Researcher: How does a binder grip a helical surface that mixes greasy side chains with arginines and lysines? The target is a Holliday junction resolvase-related domain-containing protein from Spirochaetales, and the binder is a 76-residue minibinder.

Target: MKIGALLSAARTGRRMKQERAEAVRRSRAVLGGQMAEKISPWLPDFPADPTEVHFLGSPVDFIAFSGAASGCVSEVLFIEVKTGASRLSPVEESLQKAVEQGRVRYTVYRPPL

Starting binder: SDEEEERRREEEELEDDIEFFREEMELLIEFMRKLRRHVDPDDEETRANLRWAGDMFEESRDFYDVLEEDLREVRQ

Here is the predicted structure of the unmutated complex.
Amino acid sequence: MKIGALLSAARTGRRMKQERAEAVRRSRAVLGGQMAEKISPWLPDFPADPTEVHFLGSPVDFIAFSGAASGCVSEVLFIEVKTGASRLSPVEESLQKAVEQGRVRYTVYRPPL
Amino acid sequence: SDEEEERRREEEELEDDIEFFREEMELLIEFMRKLRRHVDPDDEETRANLRWAGDMFEESRDFYDVLEEDLREVRQ
Repeated sequence: MKIGALLSAARTGRRMKQERAEAVRRSRAVLGGQMAEKISPWLPDFPADPTEVHFLGSPVDFIAFSGAASGCVSEVLFIEVKTGASRLSPVEESLQKAVEQGRVRYTVYRPPL
Repeated sequence: SDEEEERRREEEELEDDIEFFREEMELLIEFMRKLRRHVDPDDEETRANLRWAGDMFEESRDFYDVLEEDLREVRQ
């Protein structure tokens, strides 16, 4: 059953309005997260080529490898998507500081055998 | 009055929700357009993303329609 059909079948009243408002809040939360993950790289002014972007989710939303599609990586970007006045979490701030201070390493792990 | 403040608050909340779903529908249309122009339509991931976007568009439209009706009732 479609969400819209369910909402239309519920007649107005205090309890029905509360149930509709809760459904809306849940939908905005779920869709907002899925939109951010899938669509953000395709939005205007996104700082990387969407075909070179990978979703991480934590501790940062995306990582991008500029030039990877052409075989030569020129830049690595860590990209956090924030809406409105939201602030970086403490972990996100610590990542930002590590990157800005050049505390980034490349390493190759070769498991035994 | 308390009644007038409650009606105004309800109207503002409905307007915010309606705007959210309208913007979401616009973003989904543009996302689908960009996928069709820049990615192989036979790619399985692209097909899945197009289906997802279509489903989300329908859901957003359904919320938009119901909320628009609610807003008309509040404004009476």

Modeller: It has to cover nonpolar patches while accommodating the charges beside them, here using two helices. Every structure and outcome we discuss is predicted, not measured.

Researcher: Suppose the first trial swaps D17I and L67T into the binder. Is that an upgrade?

Modeller: No, a large predicted downgrade, so the starting design remains the parent sequence. Asp17, on helix 1, forms a salt bridge with target Arg28, and both it and Leu67, on helix 2, touch target Val24. The variant has no reliable pose. Isoleucine cannot pair with arginine and threonine offers less nonpolar surface, so either could be responsible.

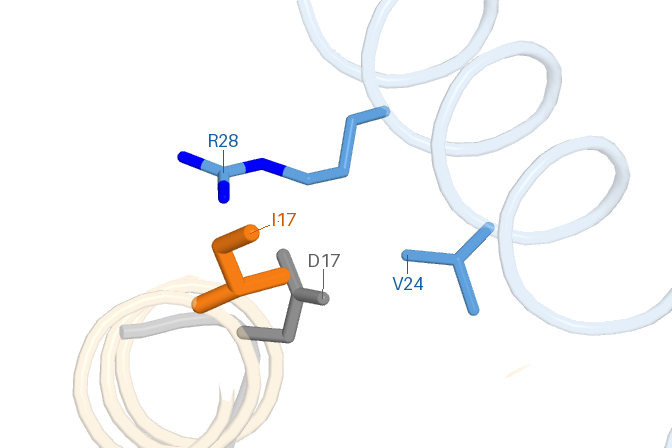
D17I overlaid on the earlier pose near target Val24 and Arg28, with the old side chain gray, the new orange and target residues blue. Only one of the repeated predictions is pictured each time, with dashes for its possible hydrogen bonds; a bond that most other predictions lack is treated as absent in the text.

Researcher: Rate R61D with L67V, both on helix 2.

Modeller: Harmful to predicted binding, and not kept. Position 61 has no persistent target contact either way, and Val67 still reaches target Val24. However, binder Glu59 loses its hydrogen bond to target Ser27, and binder Val66 leaves target Arg20, suggesting that the helix sits differently.

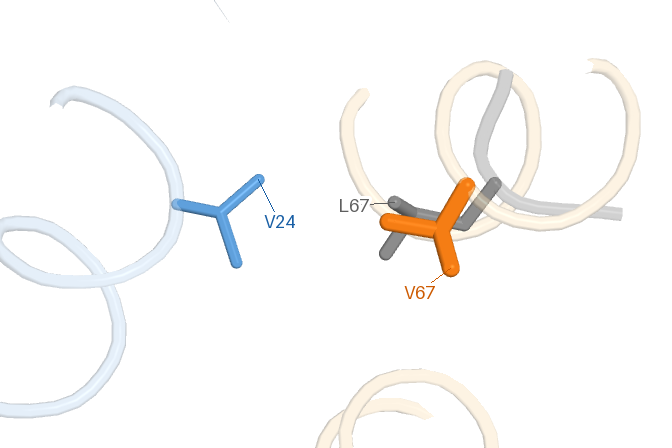
L67V beside target Val24.

Researcher: How would L27Y, N49Y and F63L change engagement?

Modeller: They weaken modelled engagement and are dropped. Tyr27 still meets target Met35, but Tyr49 trades a hydrogen bond to target Lys38 for packing. Leu63 retains target Ile3 and Leu7 while losing Ala23, Val24 and Ser27, perhaps for want of a broad ring. The Glu59 hydrogen bond also disappears.

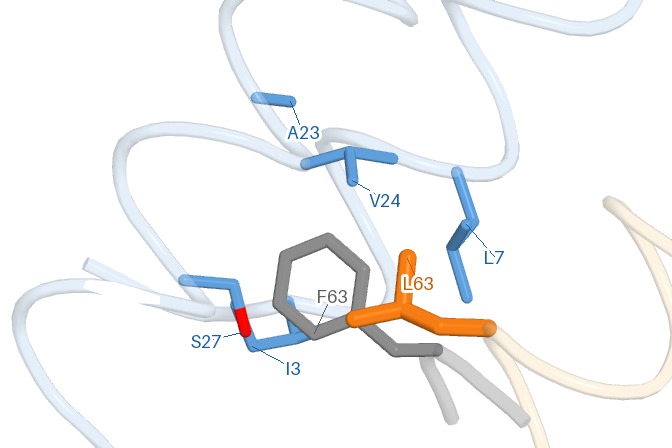
F63L with target Ile3, Leu7, Ala23, Val24 and Ser27.

Researcher: Would N49V with E73L, on helix 2, be an upgrade?

Modeller: No, a predicted downgrade, so the parent sequence stands. Valine cannot make Asn49's hydrogen bond to target Lys38, a plausible cost, and position 73 stays out of contact. Binder Phe20 and Phe21 gain some packing, while binder Lys34 and Trp52 lose some.

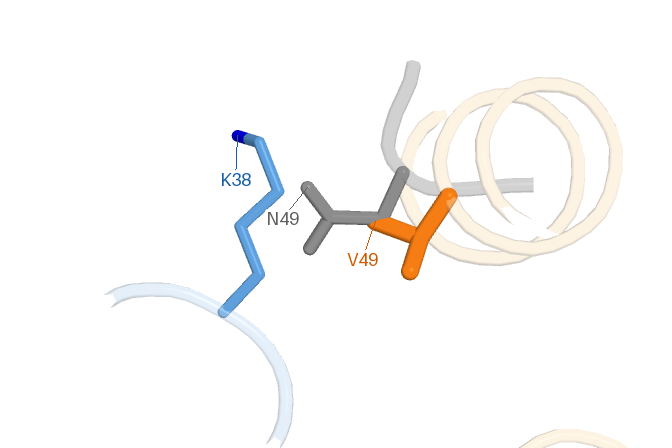
N49V near target Lys38.

Researcher: Rate the combination D2G, F20W and M56S.

Modeller: Beneficial in the predictions, and it becomes the parent sequence. On helix 1, Phe20 rests against target Arg28 alone, whereas the larger Trp20 also covers Leu31 and Gly32. Glycine's lack of a side chain probably leaves room for the ring. Ser56 only grazes target Leu31, which Met56 packs against, and position 2 has no lasting contact. Tryptophan is the likeliest contributor, though it is not tested alone.

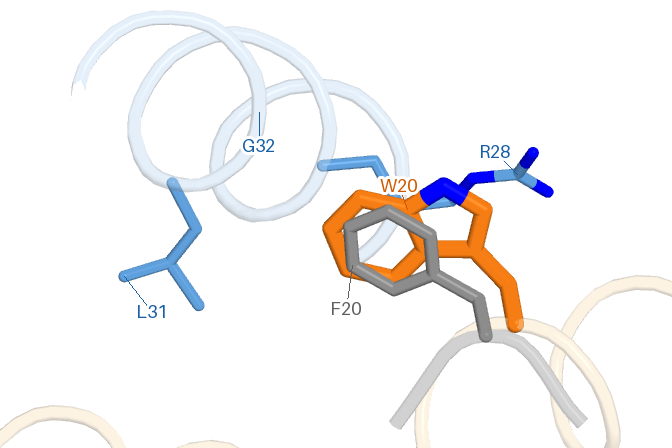
F20W with target Arg28, Leu31 and Gly32.

Researcher: What do L27I and F31V, on helix 1, do to engagement?

Modeller: They sharply weaken it in the model and are discarded. Ile27 keeps target Met35. Phe31 spans target Lys38, Ile39 and Trp42, but Val31 reaches only Ile39, so the small side chain probably leaves that patch underfilled. Binder Trp20 also loses target Gly32.

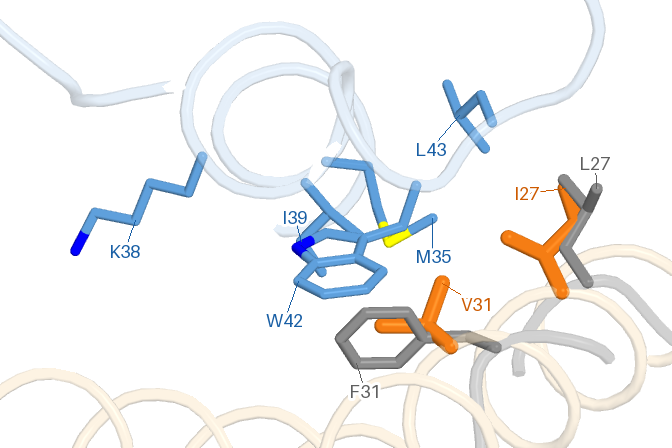
F31V and L27I with target Met35, Lys38, Ile39, Trp42 and Leu43.

Researcher: Suppose F21Y and F63Y go in, one on each helix. An upgrade?

Modeller: Yes, a predicted upgrade, and both carry forward. Tyr21 stays against target Arg28 and, though it gives up Val24, gains a hydrogen bond to Ser27. Tyr63 covers target Ala23, Val24 and Ser27 just as phenylalanine does. The new bond may explain the gain, since tyrosine supplies a polar partner while preserving the ring.

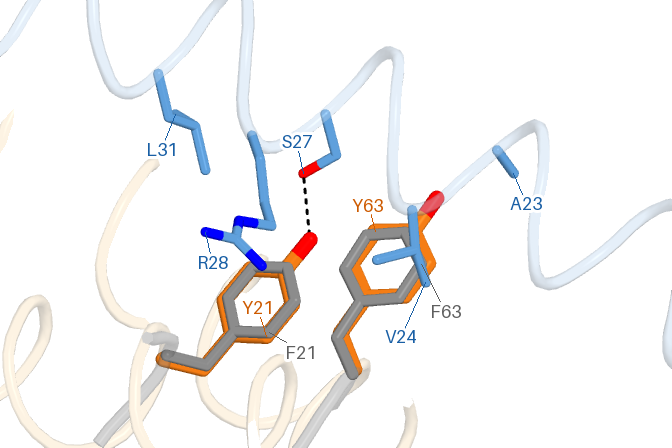
F21Y and F63Y with target Ala23, Val24, Ser27, Arg28 and Leu31.

Researcher: How do you rate W20N with E59F?

Modeller: Very harmful to predicted binding, so neither stays. Asn20 keeps only target Arg28, uncovering Leu31 and Gly32. Phe59, on helix 2, loses glutamate's hydrogen bond to target Ser27 and its packing against Leu31. Binder Asp16's salt bridge to Arg28 also goes, along with packing by Asp17 and Leu28. Both replacements seem to put the wrong chemistry in place: polar over a greasy patch, nonpolar beside a hydroxyl.

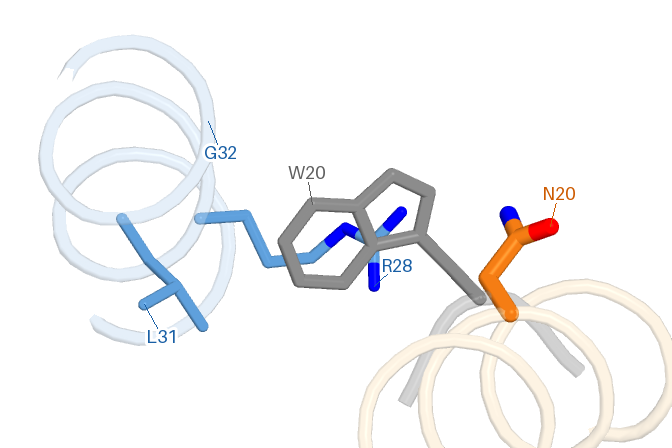
W20N with target Arg28, Leu31 and Gly32.

Researcher: How would D17R and L67I affect engagement?

Modeller: Predicted engagement falls steeply, with no dependable pose, and the parent sequence stays. Arg17 replaces the salt bridge to target Arg28 with a like charge, so repulsion is plausible. Ile67 also reshapes a side chain that meets target Val24, and the two effects cannot be separated.

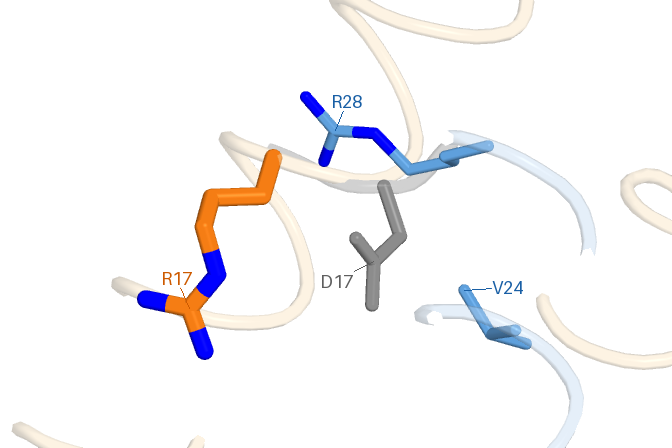
D17R overlaid on the earlier pose near target Val24 and Arg28.

Researcher: Would swapping in D17N, E30S and V66M be an upgrade?

Modeller: No, more of a wash in the predictions, and they are not adopted. Asn17 still touches target Val24 and hydrogen-bonds to Arg28, suggesting that a neutral acceptor can stand in for the charge. Met66 meets target Arg20 as valine does, and position 30 makes no sustained contact.

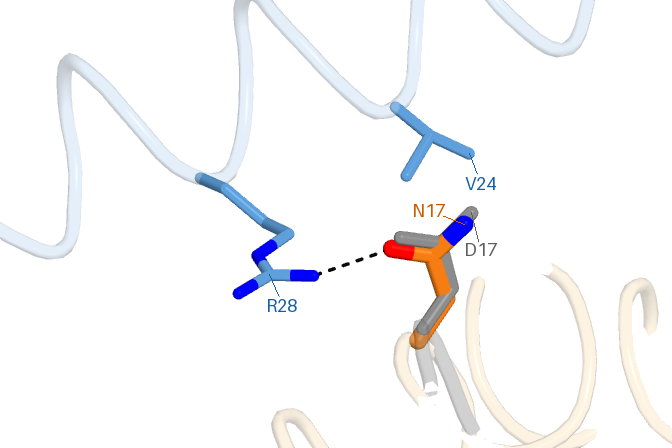
D17N with target Val24 and Arg28.

Researcher: Rate Y21I with L28F, both on helix 1.

Modeller: Severely harmful in the model, and set aside. Isoleucine removes the ring lying against target Arg28 and the hydroxyl bonding to Ser27, while phenylalanine might crowd Leu28's place against target Met35. With no trustworthy pose, both explanations are tentative.

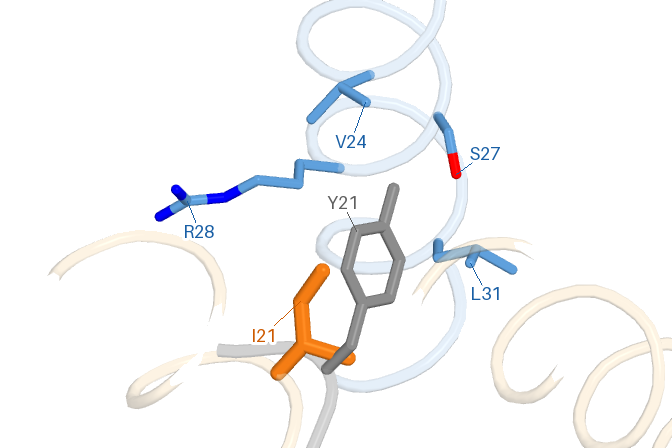
Y21I overlaid on the earlier pose near target Val24, Ser27, Arg28 and Leu31.

Researcher: How would D17N, E19A and V66M change engagement?

Modeller: They leave predicted engagement about the same, so the parent sequence holds. Asn17 again hydrogen-bonds to target Arg28, Met66 keeps target Arg20, and position 19 has no regular partner. Binder Leu67 loses target Val24 without an evident net cost.

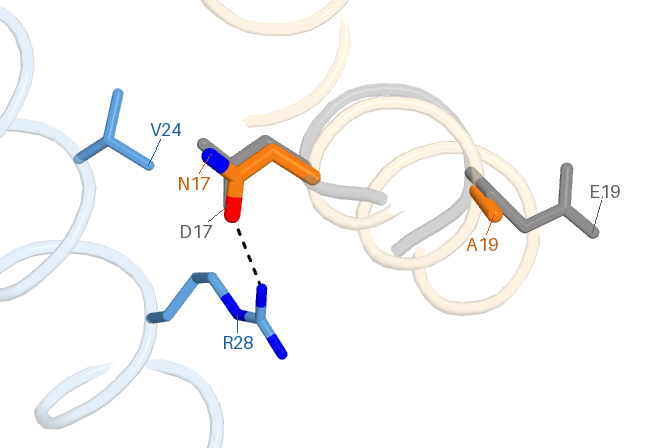
D17N and E19A, with target Val24 and Arg28.

Researcher: Suppose the replacements are L27F and F31Y. Is that an upgrade?

Modeller: No, a modelled downgrade, and neither is retained. Phe27 still meets target Met35, and Tyr31 still spans target Lys38, Ile39 and Trp42. The contacts do not explain the decline.

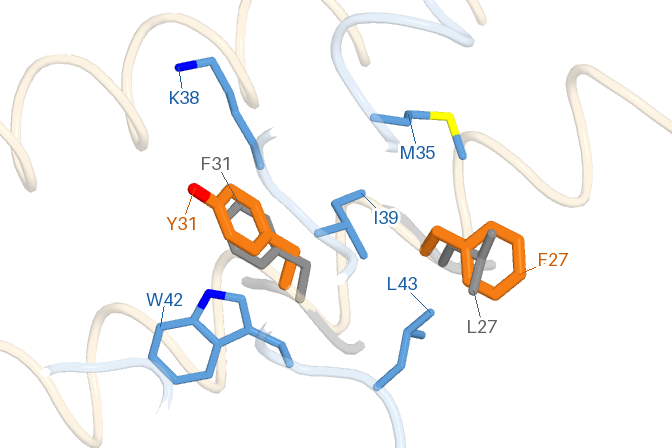
F31Y and L27F with target Met35, Lys38, Ile39, Trp42 and Leu43.

Researcher: Rate S56L with Y63W, on helix 2.

Modeller: Harmful to computed binding, and not kept. Leu56 makes fuller contact with target Leu31, and Trp63 adds target Arg20 and a hydrogen bond to Ser27. Binder Glu10 also reaches target Lys17. Yet binder Phe31 loses target Lys38, and binder Trp52 loses target Met35 and its hydrogen bond to Gln34. Added bulk may pry the neighboring interface loose.

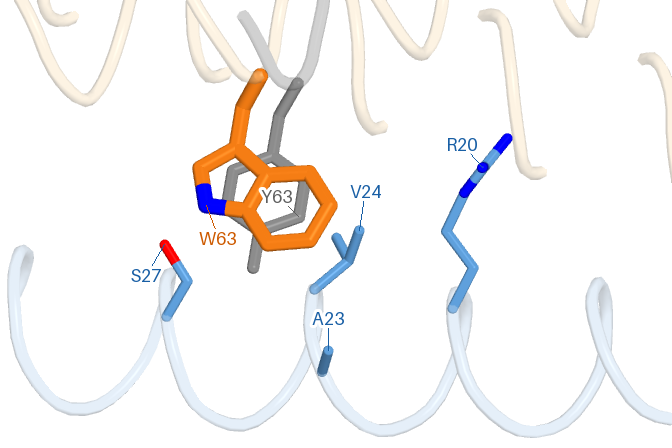
Y63W with target Arg20, Ala23, Val24 and Ser27.

Researcher: What would E24A and V39L do to engagement?

Modeller: They strengthen predicted engagement, giving a new parent sequence. Glu24, on helix 1, lies against target Leu31 and Met35, while Ala24 touches only Met35. Removing a charge from that greasy patch may help. Leu39, in the loop, meets target Trp42 as valine does. Binder Leu28 gains target Ile39, although binder Glu59 leaves Leu31. Either replacement could account for the gain.

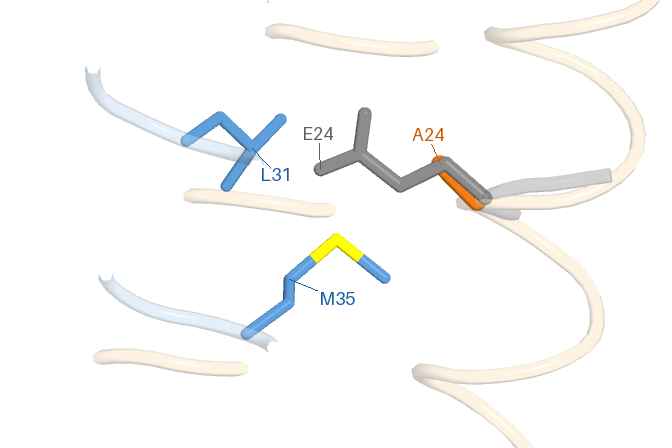
E24A with target Leu31 and Met35.

Researcher: Would K34M with E59R be an upgrade?

Modeller: No, a predicted downgrade, so both are dropped. Met34, on helix 1, still packs against target Trp42 but cannot make lysine's hydrogen bond to its backbone. Arg59 loses the bond to target Ser27. Binder Tyr21 and Leu28 shed packing too, perhaps because those bonds help position the helices.

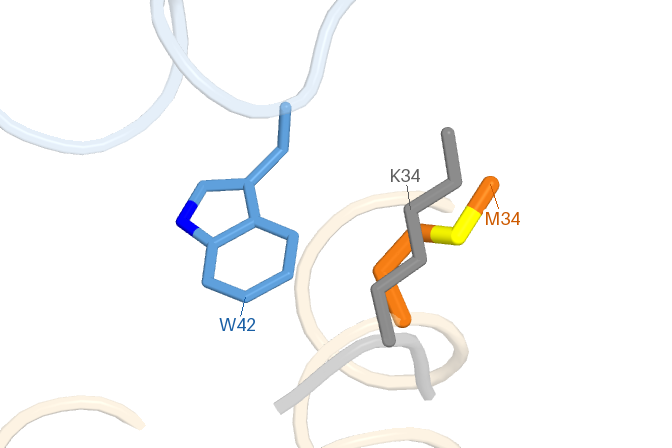
K34M beside target Trp42.

Researcher: Which design comes out best overall?

Modeller: The one carrying D2G, F20W, F21Y, E24A, V39L, M56S and F63Y. It has a confidently modelled interface and is predicted to bind far better than the start.

Final binder: SGEEEERRREEEELEDDIEWYREAMELLIEFMRKLRRHLDPDDEETRANLRWAGDSFEESRDYYDVLEEDLREVRQ

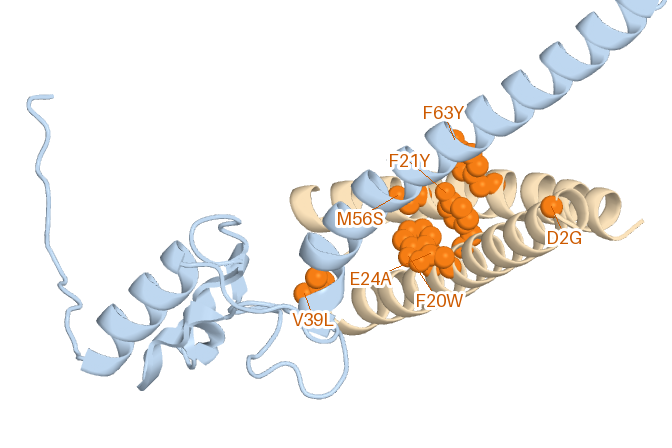
The final complex, with the target pale blue, the binder pale orange and side chains that differ from the start as orange spheres.

Researcher: So what does this target want from a binder?

Modeller: The predictions favor fitted aromatic rings, though the evidence comes from combined replacements. Binder Trp20 covers target Arg28, Leu31 and Gly32, Phe31 spans Lys38 to Trp42, and Tyr63 covers Ala23, Val24 and Ser27. Around target Met35, they favor binder Ala24, Leu27, Leu28 and Trp52.

They also favor specific polar partners on the binder: aspartate or asparagine at 17 for target Arg28, Tyr21 and Glu59 for Ser27, Asn49 for Lys38, and Lys34 for Trp42's backbone. They argue against a positive or greasy residue at 17, shrinking the rings, replacing Leu27 or Leu67, and adding bulk at 56 and 63 together.